Antibody replacements at the interface with a MoaD/ThiS family protein

Target, a MoaD/ThiS family protein from a Candidatus Woesearchaeota archaeon: MEVELFIEKENRKKMIKLEEGAILKDVLEMVNVNPVTIIASRNNEIILEDDKLNDKDKIKLLSVISGG

Starting antibody Fv, with heavy (HC) and light (LC) chains each numbered sequentially: VH: EVQLVESGAEVKKPGASVKVSCKASGYDFTRKTIHWVRQAPGQRLEWMGWIEPKDGETKYSQKFQDRVTITRDTSASTAYMELSSLRSEDTAIYYCARALKYAILDTSDPWTFLLIYWGQGTLVTVSS VL: QSALTQPASVSGSPGQSITISCTGTSSDKVNLDSVSWFQQHPGKAPKLMLYDVSTRPSGVSSRFSGSKSGNTASLTISGLQAEDEADYYCSSTDSSEKVVFGGGTKLTVL

Folding the sequences together gives this model.
Amino acid sequence: MEVELFIEKENRKKMIKLEEGAILKDVLEMVNVNPVTIIASRNNEIILEDDKLNDKDKIKLLSVISGG
Amino acid sequence: EVQLVESGAEVKKPGASVKVSCKASGYDFTRKTIHWVRQAPGQRLEWMGWIEPKDGETKYSQKFQDRVTITRDTSASTAYMELSSLRSEDTAIYYCARALKYAILDTSDPWTFLLIYWGQGTLVTVSS
Amino acid sequence: QSALTQPASVSGSPGQSITISCTGTSSDKVNLDSVSWFQQHPGKAPKLMLYDVSTRPSGVSSRFSGSKSGNTASLTISGLQAEDEADYYCSSTDSSEKVVFGGGTKLTVL
């Protein structure tokens, strides 16, 4: 299956091919992103690490900024 | 969290077989490939093959394809590598490694493997 | 013979930078766009230092960087430290989905 990935911190799009049944956690491992530092969305809805991905999904990895 | 724990060291005679196990934990065993890589003393890493645990599909190195069999037991989250007709040259450390199969899509990019997690290695000694 | 060729050894002094090369013999055999680098200390399993040419896994020092030019991938270690003394392997996948390792490079820190 093919997934478009947008990484906000890097302002970069990647097209990724994964095996059927892949979950968001696989993508996060691949791009070396700490899950606690981002919010992931698909079609403007939040998705979680164990959520199954679908072919042609457009995933956004948005950085979480906490006031400090 | 992801762990690969291999079976203990083995001593074998020439002509025997050895079966090394690799128990996986911390992830869904069926969703990642398991690779076997060996290293004889003072020698380079040698890839032996991989298995897709979901369906049992395997791919073997041409060097080992006549003697190696890689299997899995999904209910035990365990992969196995069996090497037959052992020779003294088969004395080595045998590693299992877990990989994500992926590709970065470009007009020319093939599938590849991300090998982050490795077992501790299993020493197999073949002596007469 | 490996389809990925590395120098047998390299050496450097603490604080210096060194580069280890990994040269493919044919584009039909091995994909250098997906090259990985592994560090191996004696008696230890290999540790992934870089993948996809230049991407570092979590916990790998920024002193390790990677690049590719033509049919050669390179691992560069800056600010060389005694702990960097190890064997280094490049790896990728051939067109038949088989993994290939380079011959390995012994790094000595003098």
């Amino acid at each position: 299956m093919e997934v478009e990935l947008f990484i906000e911190k890097e302002n970069r799009k990647k097209m990724i091919k994964l095996e059927e049944g892949a979950i968001l956690k696989d993508v996060l491992e691949m791009v070396n992103v700490n899950p606690v530092t981002i919010i992931a969305s698909r079609n403007n809805e939040i998705i979680l690490e164990d959520d199954k991905l679908n072919d042609k999904d457009k995933i956004k990895l948005l950085s979480v900024i906490s006031g400090g | 969290e992801v762990q690969l724990v291999e079976s203990g060291a083995e001593v074998k005679k020439p002509g025997a077989s050895v079966k090394v196990s690799c128990k996986a934990s911390g992830y869904d065993f069926t969703r990642k490939t398991i690779h076997w890589v060996r290293q004889a003393p003072g020698q380079r890493l040698e890839w032996m093959g991989w298995i897709e645990p979901k369906d049992g599909e395997t791919k073997y190195s041409q060097k080992f394809q006549d003697r190696v069999t890689i299997t899995r037991d999904t209910s035990a989250s365990t992969a196995y590598m069996e090497l037959s007709s052992l020779r003294s040259e088969d004395t080595a450390i045998y590693y299992c490694a877990r990989a994500l199969k992926y590709a970065i899509l470009d007009t020319s990019d093939p599938w590849t493997f991300l090998l982050i997690y490795w077992g501790q290695g299993t020493l197999v000694t073949v002596s007469s | 013979q490996s389809a990925l060729t590395q120098p047998a050894s390299v050496s450097g002094s603490p604080g210096q930078s060194i580069t280890i090369s990994c040269t493919g013999t044919s584009s039909d055999k091995v994909n250098l766009d997906s090259v990985s680098w592994f560090q191996q200390h004696p008696g230890k399993a290999p540790k992934l230092m870089l993948y996809d040419v230049s991407t570092r896994p979590s916990g790998v020092s920024s002193r390790f960087s990677g690049s590719k030019s033509g049919n050669t991938a390179s691992l560069t270690i800056s600010g060389l430290q005694a702990e960097d003394e190890a064997d280094y392997y490049c790896s990728s996948t051939d067109s038949s989905e088989k993994v290939v390792f380079g011959g390995g490079t012994k790094l000595t820190v003098l």

All structures and outcomes here are model predictions, and none has been measured experimentally.

1. HC Leu100, in CDR-H3, rests against Asp26 and Met30 of the target helix, while HC Ala103 forms a backbone hydrogen bond with target Lys17. Is binding lower or higher after HC p.Leu100Arg + p.Ala103Gln? Prediction: Much lower, so the starting design remains the current lead. The mutant cannot be placed reliably on the target. Longer, polar side chains may fit these sites poorly, but neither replacement can be singled out.

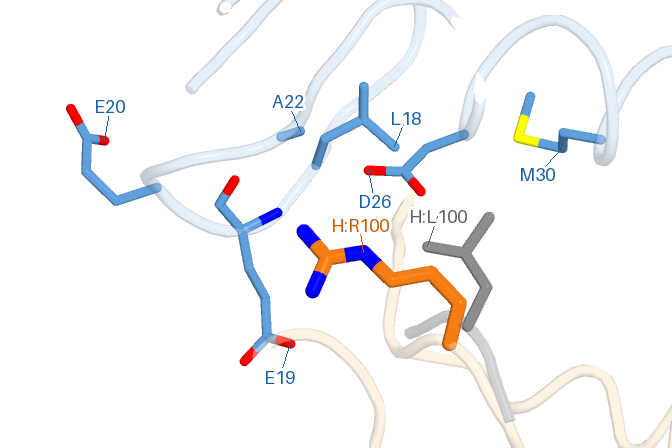
HC p.Leu100Arg, overlaid on the earlier pose near target Leu18, Asp26 and Met30, with the old side chain gray, the new one orange and target residues blue. These views use one predicted model apiece and draw its polar contacts as dashes; some don't hold up in repeat predictions, and the text doesn't count them.

2. HC Arg31, in CDR-H1, forms a salt bridge with target Asp26, hydrogen-bonds to the Gly21 backbone and lies along Ala22 and Ile23. HC Leu114 grazes target Glu29 and Met30. Following HC p.Arg31Lys + p.Leu114Arg, how does the mutant compare with the current lead? Prediction: It binds far worse, with no dependable pose. Lysine keeps the charge but lacks arginine's branched hydrogen-bonding tip, which may matter, although the new charge at HC 114 could also be responsible.

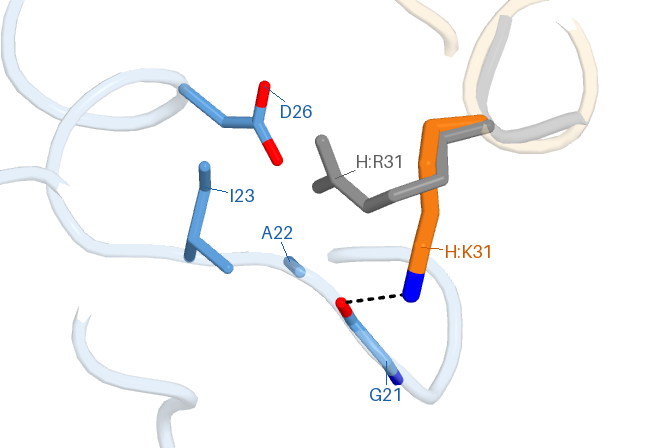
HC p.Arg31Lys beside target Gly21, Ala22, Ile23 and Asp26.

3. HC Lys32 forms a salt bridge with target Asp26, and LC Pro57, in CDR-L2, brushes target Asn32. Where does HC p.Lys32His + LC p.Pro57Asn stand relative to the current lead? Prediction: Ahead, and it becomes the current lead. HC His32 hydrogen-bonds to target Asp26, while LC Asn57 stays peripheral. A compact, less flexible donor may suit the aspartate, but the two replacements share the credit.

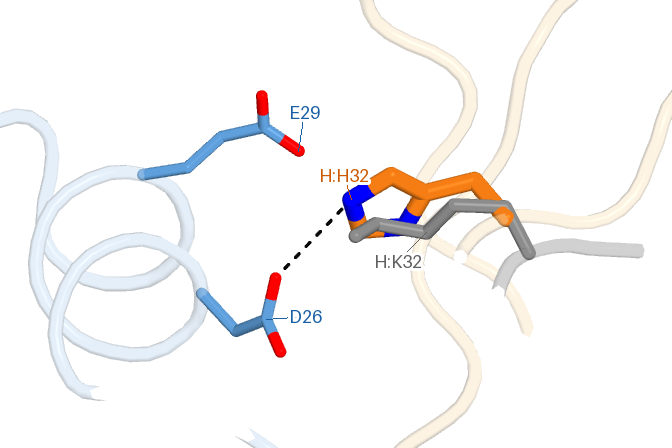
HC p.Lys32His near target Asp26 and Glu29.

4. HC Leu100 lies against target Asp26 and Met30. Is binding lower or higher after HC p.Leu100Phe? Prediction: Lower. The ring keeps these contacts and reaches target Leu18, and HC Lys101 gains a salt bridge with target Glu19. The added contacts do not explain the loss; perhaps leucine's shape simply fits better.

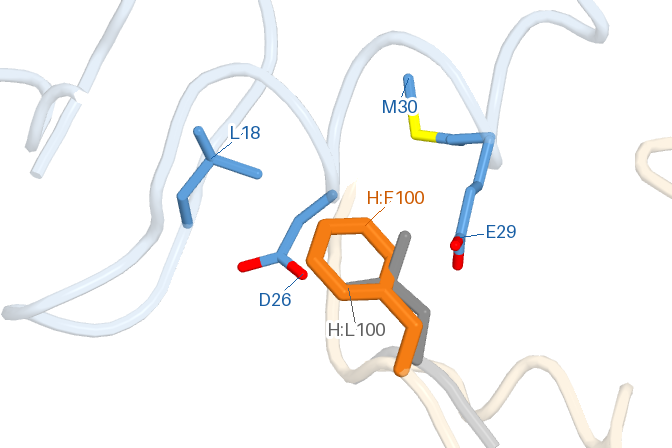
HC p.Leu100Phe among target Leu18, Asp26, Glu29 and Met30.

5. LC Tyr51, a framework residue, hydrogen-bonds to the backbone of target Met30. How does LC p.Tyr51Met compare with the current lead? Prediction: It binds worse. Methionine only skims target Glu29, Met30 and Asn32. The end of this helix probably favors a polar partner, and methionine cannot donate a side-chain hydrogen bond.

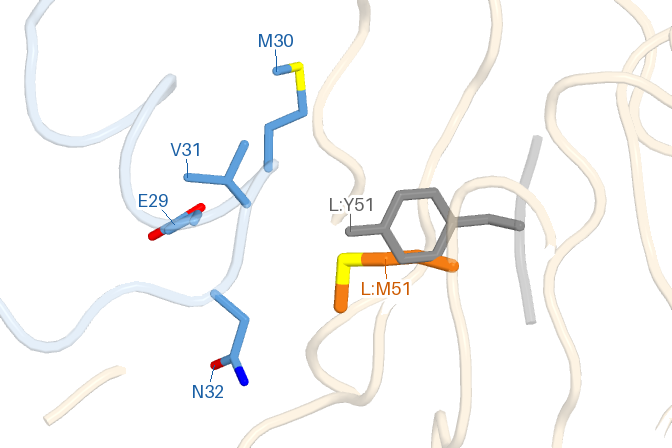
LC p.Tyr51Met near target Glu29, Met30 and Asn32.

6. HC Arg31 links the target's Gly21 to Ile23 loop with Asp26. Where does HC p.Arg31Trp stand? Prediction: Far behind the current lead. No trustworthy pose emerges. Tryptophan is bulky and cannot form the salt bridge; together with mutant 2, this suggests that arginine's charge and shape both count.

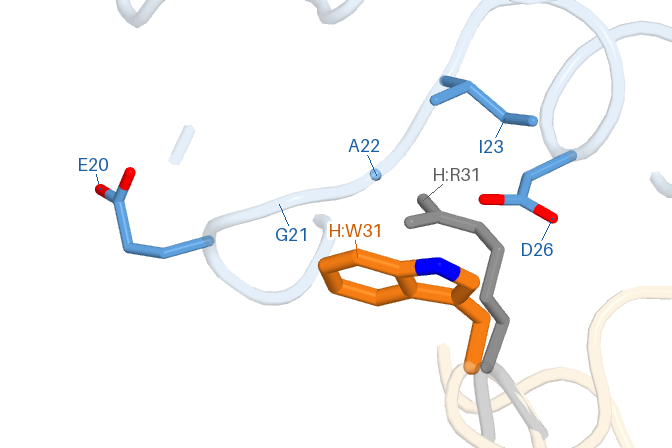
HC p.Arg31Trp beside target Gly21, Ala22, Ile23 and Asp26.

7. HC Ile116, late in CDR-H3, leans on target Glu29, and LC Asn57 grazes target Asn32. Is binding lower or higher after HC p.Ile116Arg + LC p.Asn57Ala? Prediction: Higher, and both replacements enter the current lead. HC Arg116 still leans on target Glu29, adding a salt bridge and a hydrogen bond to its backbone; HC Leu100 now reaches it too. LC Ala57 remains marginal. Charge pairing is the likelier explanation, though no mutant isolates it.

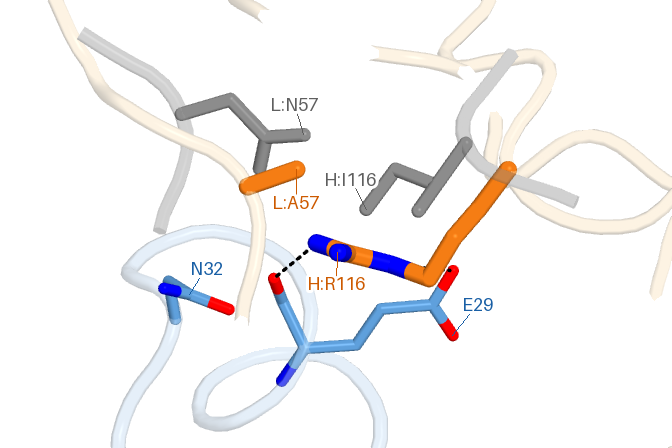
HC p.Ile116Arg + LC p.Asn57Ala with target Glu29 and Asn32.

8. HC Glu52, in CDR-H2, sits near the like-charged target Glu19. Following HC p.Glu52Asp, how does the mutant compare? Prediction: It binds comparably, and the current lead stays. The shorter aspartate remains close to target Glu19, so any repulsion probably changes little.

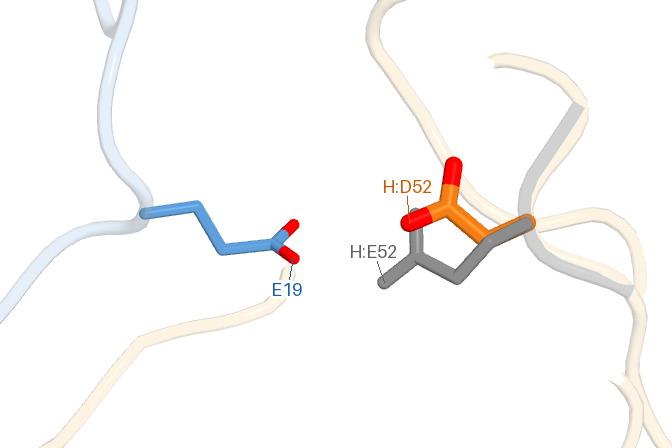
HC p.Glu52Asp near target Glu19.

9. LC Lys29, in CDR-L1, and LC Asp94, in CDR-L3, make no lasting contact with the target. Where does LC p.Lys29Asn + p.Asp94Thr stand? Prediction: Level with the current lead, which is retained. Neither new residue engages the target, which probably explains why removing these charges matters little.

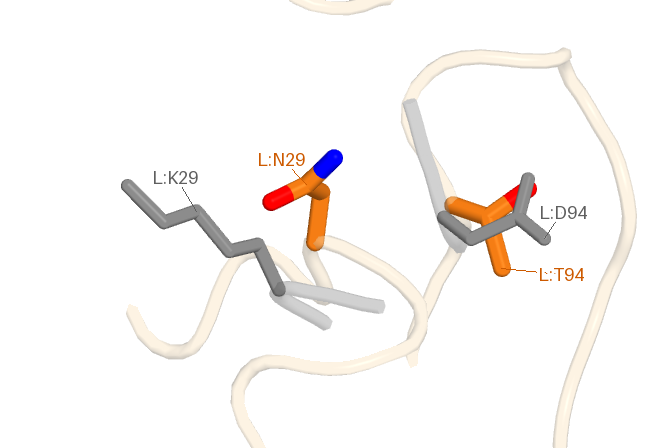
LC p.Lys29Asn + p.Asp94Thr, with no target residue close enough to draw.

10. HC Pro110, in CDR-H3, has no persistent target contact. Is binding lower or higher after HC p.Pro110Ile? Prediction: Higher, making this the current lead. Isoleucine does not engage the target either, but hydrogen bonds appear elsewhere: HC Asp106 to the target Met15 backbone, the HC Asp109 backbone to target Lys17, and LC Tyr51 to the target Glu29 backbone. Removing proline's constraint may let the loop settle along the target strand.

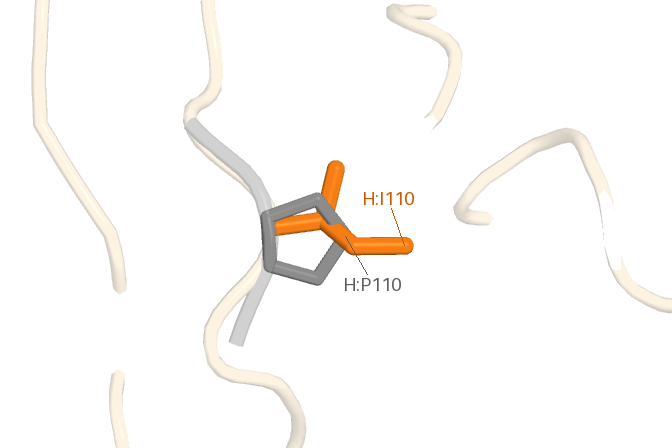
HC p.Pro110Ile, with no target residue close enough to draw.

11. HC Leu105 nestles against target Glu2, Met15, Ile16 and Lys17 and pairs its backbone with that of Met15. The HC Asp109 backbone hydrogen-bonds to target Lys17. How does HC p.Leu105Tyr + p.Asp109Tyr compare with the current lead? Prediction: It binds far worse. HC Tyr105 holds only target Met15, backbone bond included, while HC Tyr109 disengages and HC Asp106 loses its hydrogen bond. Either ring, or both, may disturb the loop's fit along the strand.

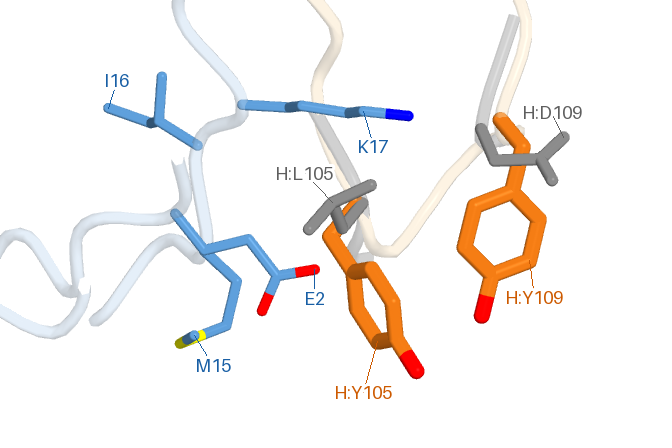
HC p.Leu105Tyr + p.Asp109Tyr near target Glu2, Met15, Ile16 and Lys17.

12. HC Ala103 sits against target Lys17, their backbones hydrogen-bonded. Where does HC p.Ala103Trp stand? Prediction: Far behind the current lead. The antibody adopts a different pose, in which the tryptophan touches and pairs backbones with target Met15 instead. The original pairing probably leaves room only for a small side chain, which also fits the result with glutamine in mutant 1.

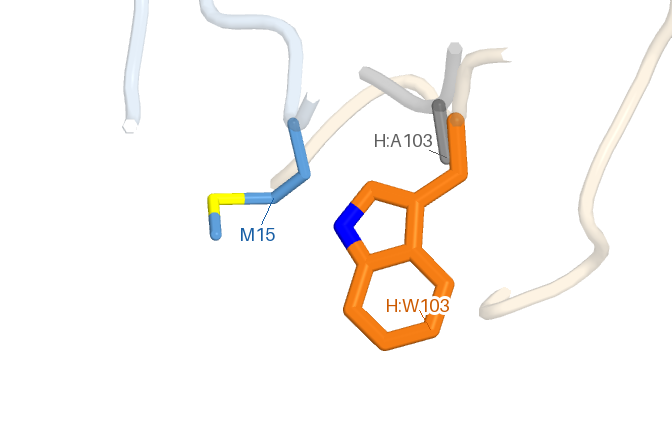
HC p.Ala103Trp near target Met15, with the earlier antibody overlaid on the new pose.

13. LC Tyr51 now hydrogen-bonds to the backbone at target Glu29, Met30 and Asn32 and rests on Met30. Is binding lower or higher after LC p.Tyr51His? Prediction: Neither; it is essentially the same, and tyrosine stays. Histidine hydrogen-bonds to target Asn32, which gains a bond from HC Arg116 and loses one from LC Ser58. Unlike methionine, histidine offers a polar ring, and that appears sufficient.

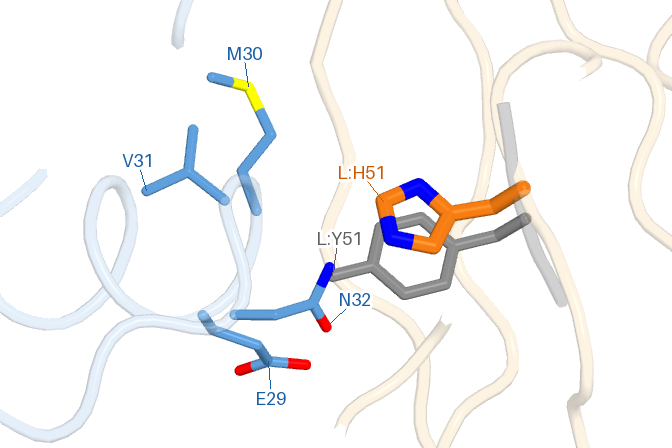
LC p.Tyr51His near target Glu29, Met30 and Asn32.

14. HC Glu52 still faces the negative charge of target Glu19. How does HC p.Glu52Arg compare with the current lead? Prediction: It binds comparably and is not carried forward. Arginine forms a salt bridge with target Glu19, without evident benefit. Since glutamate, aspartate and arginine fare alike, this pairing probably contributes little, perhaps because water screens it.

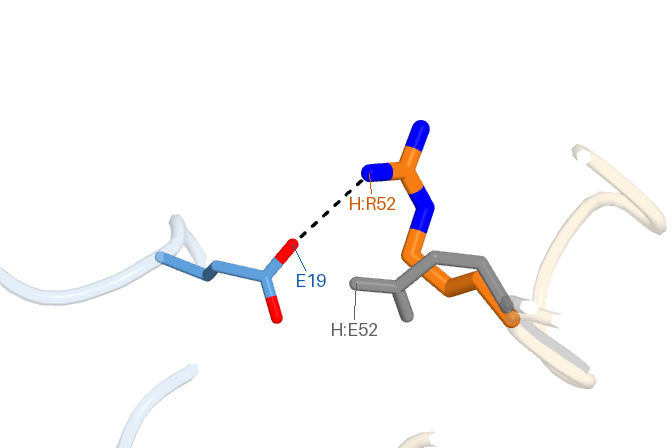
HC p.Glu52Arg near target Glu19.

15. HC Leu100 now spans target Asp26, Glu29 and Met30. Where does HC p.Leu100Pro stand? Prediction: Behind the current lead. Proline retains only target Met30. HC His32 and Leu114 gain contact with the helix, but HC Arg116 and LC Tyr51 lose contacts with target Glu29, and LC Ser58 with target Asn32. With phenylalanine also unfavorable, the site seems to prefer leucine's intermediate size and flexibility.

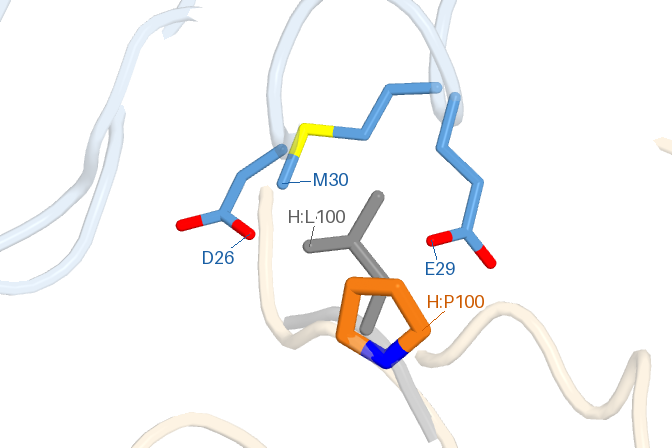
HC p.Leu100Pro near target Asp26, Glu29 and Met30.

16. HC His32 hydrogen-bonds to target Asp26, and the LC Arg56 backbone to target Asn32. Is binding lower or higher after HC p.His32Tyr + LC p.Arg56Asn? Prediction: Lower. Both bonds survive, but HC Arg116 no longer leans on target Glu29, and LC Tyr51 loses its bond to that residue and its nonpolar contact with target Met30. Either replacement might nudge these neighbors away from the helix.

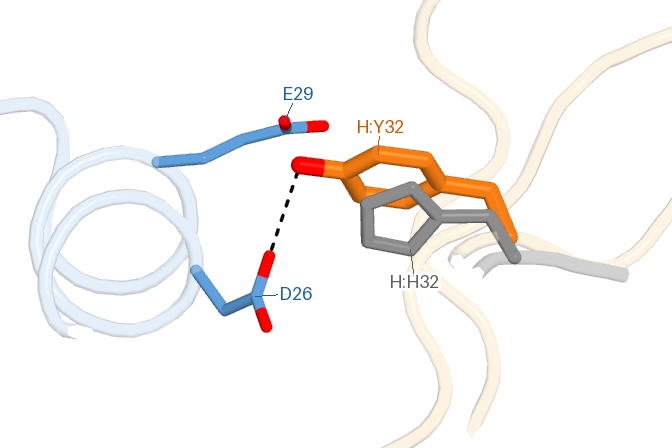
HC p.His32Tyr near target Asp26 and Glu29.

17. HC Arg98, at the base of CDR-H3, forms a salt bridge with target Glu29, while LC Ala57 brushes target Asn32. How does HC p.Arg98His + LC p.Ala57Tyr compare with the current lead? Prediction: It binds far worse. Histidine makes no lasting target contact, HC Leu100 slips off target Glu29, and LC Tyr57 stays peripheral. The lost salt bridge is the likelier cause, as histidine is shorter and mostly uncharged, but the effects are not separated.

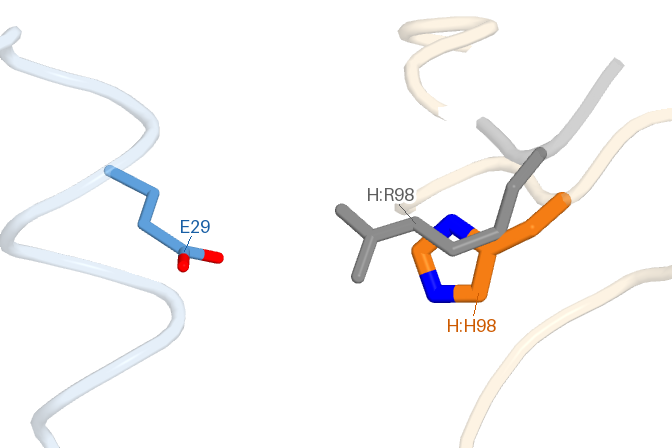
HC p.Arg98His near target Glu29.

18. HC Tyr102 rests on target Met30, and HC Trp111 covers target Lys17, Leu18 and Glu19. Where does HC p.Tyr102Gln + p.Trp111Phe stand? Prediction: Far behind the current lead. Glutamine still meets target Met30, but phenylalanine misses target Glu19. HC Ala103, HC Asp106 and LC Tyr51 each lose contact area or bonding, despite gains at HC Ile104 and LC Ser58. Reduced aromatic surface at either position may loosen the interface.

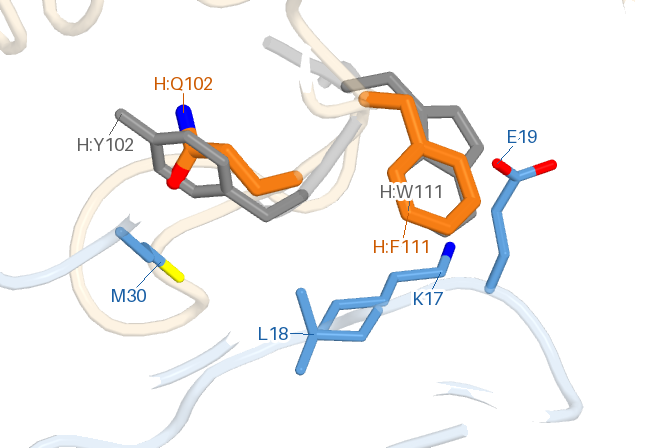
HC p.Tyr102Gln + p.Trp111Phe near target Lys17, Leu18, Glu19 and Met30.

The best design is mutant 10, carrying HC p.Lys32His + p.Pro110Ile + p.Ile116Arg + LC p.Pro57Ala. Its interface is modelled confidently, and it is predicted to bind far better than the starting antibody.

Final sequence: VH: EVQLVESGAEVKKPGASVKVSCKASGYDFTRHTIHWVRQAPGQRLEWMGWIEPKDGETKYSQKFQDRVTITRDTSASTAYMELSSLRSEDTAIYYCARALKYAILDTSDIWTFLLRYWGQGTLVTVSS VL: QSALTQPASVSGSPGQSITISCTGTSSDKVNLDSVSWFQQHPGKAPKLMLYDVSTRASGVSSRFSGSKSGNTASLTISGLQAEDEADYYCSSTDSSEKVVFGGGTKLTVL

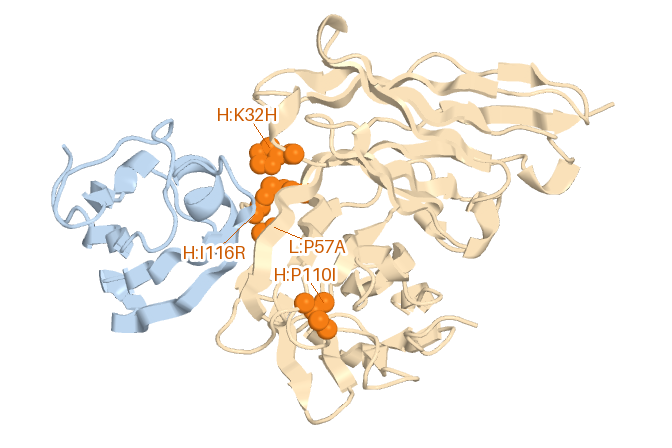
The final complex, with the target pale blue, the antibody pale orange and side chains that differ from the start as orange spheres.

What does this target want from a binder? On its acidic helix, the predictions favor positive charges and hydrogen-bond donors: HC Arg31 and His32 for target Asp26, and HC Arg98 and Arg116 for target Glu29. They favor leucine at HC 100 against target Met30, and a polar ring, tyrosine or histidine, at LC 51 near target Asn32.

Along the target strand from Met15 to Glu19, they favor backbone pairing with a small HC Ala103 and with HC Leu105, helped by isoleucine in place of proline at HC 110. HC Tyr102 and Trp111 are best kept, although, like several of these residues, they are changed only in pairs. The predictions disfavor bulky rings at HC 31, 100 and 103, proline at HC 100 and methionine at LC 51, and they show little to gain from changing the charge at HC 52 or at the outlying LC 29 and 94.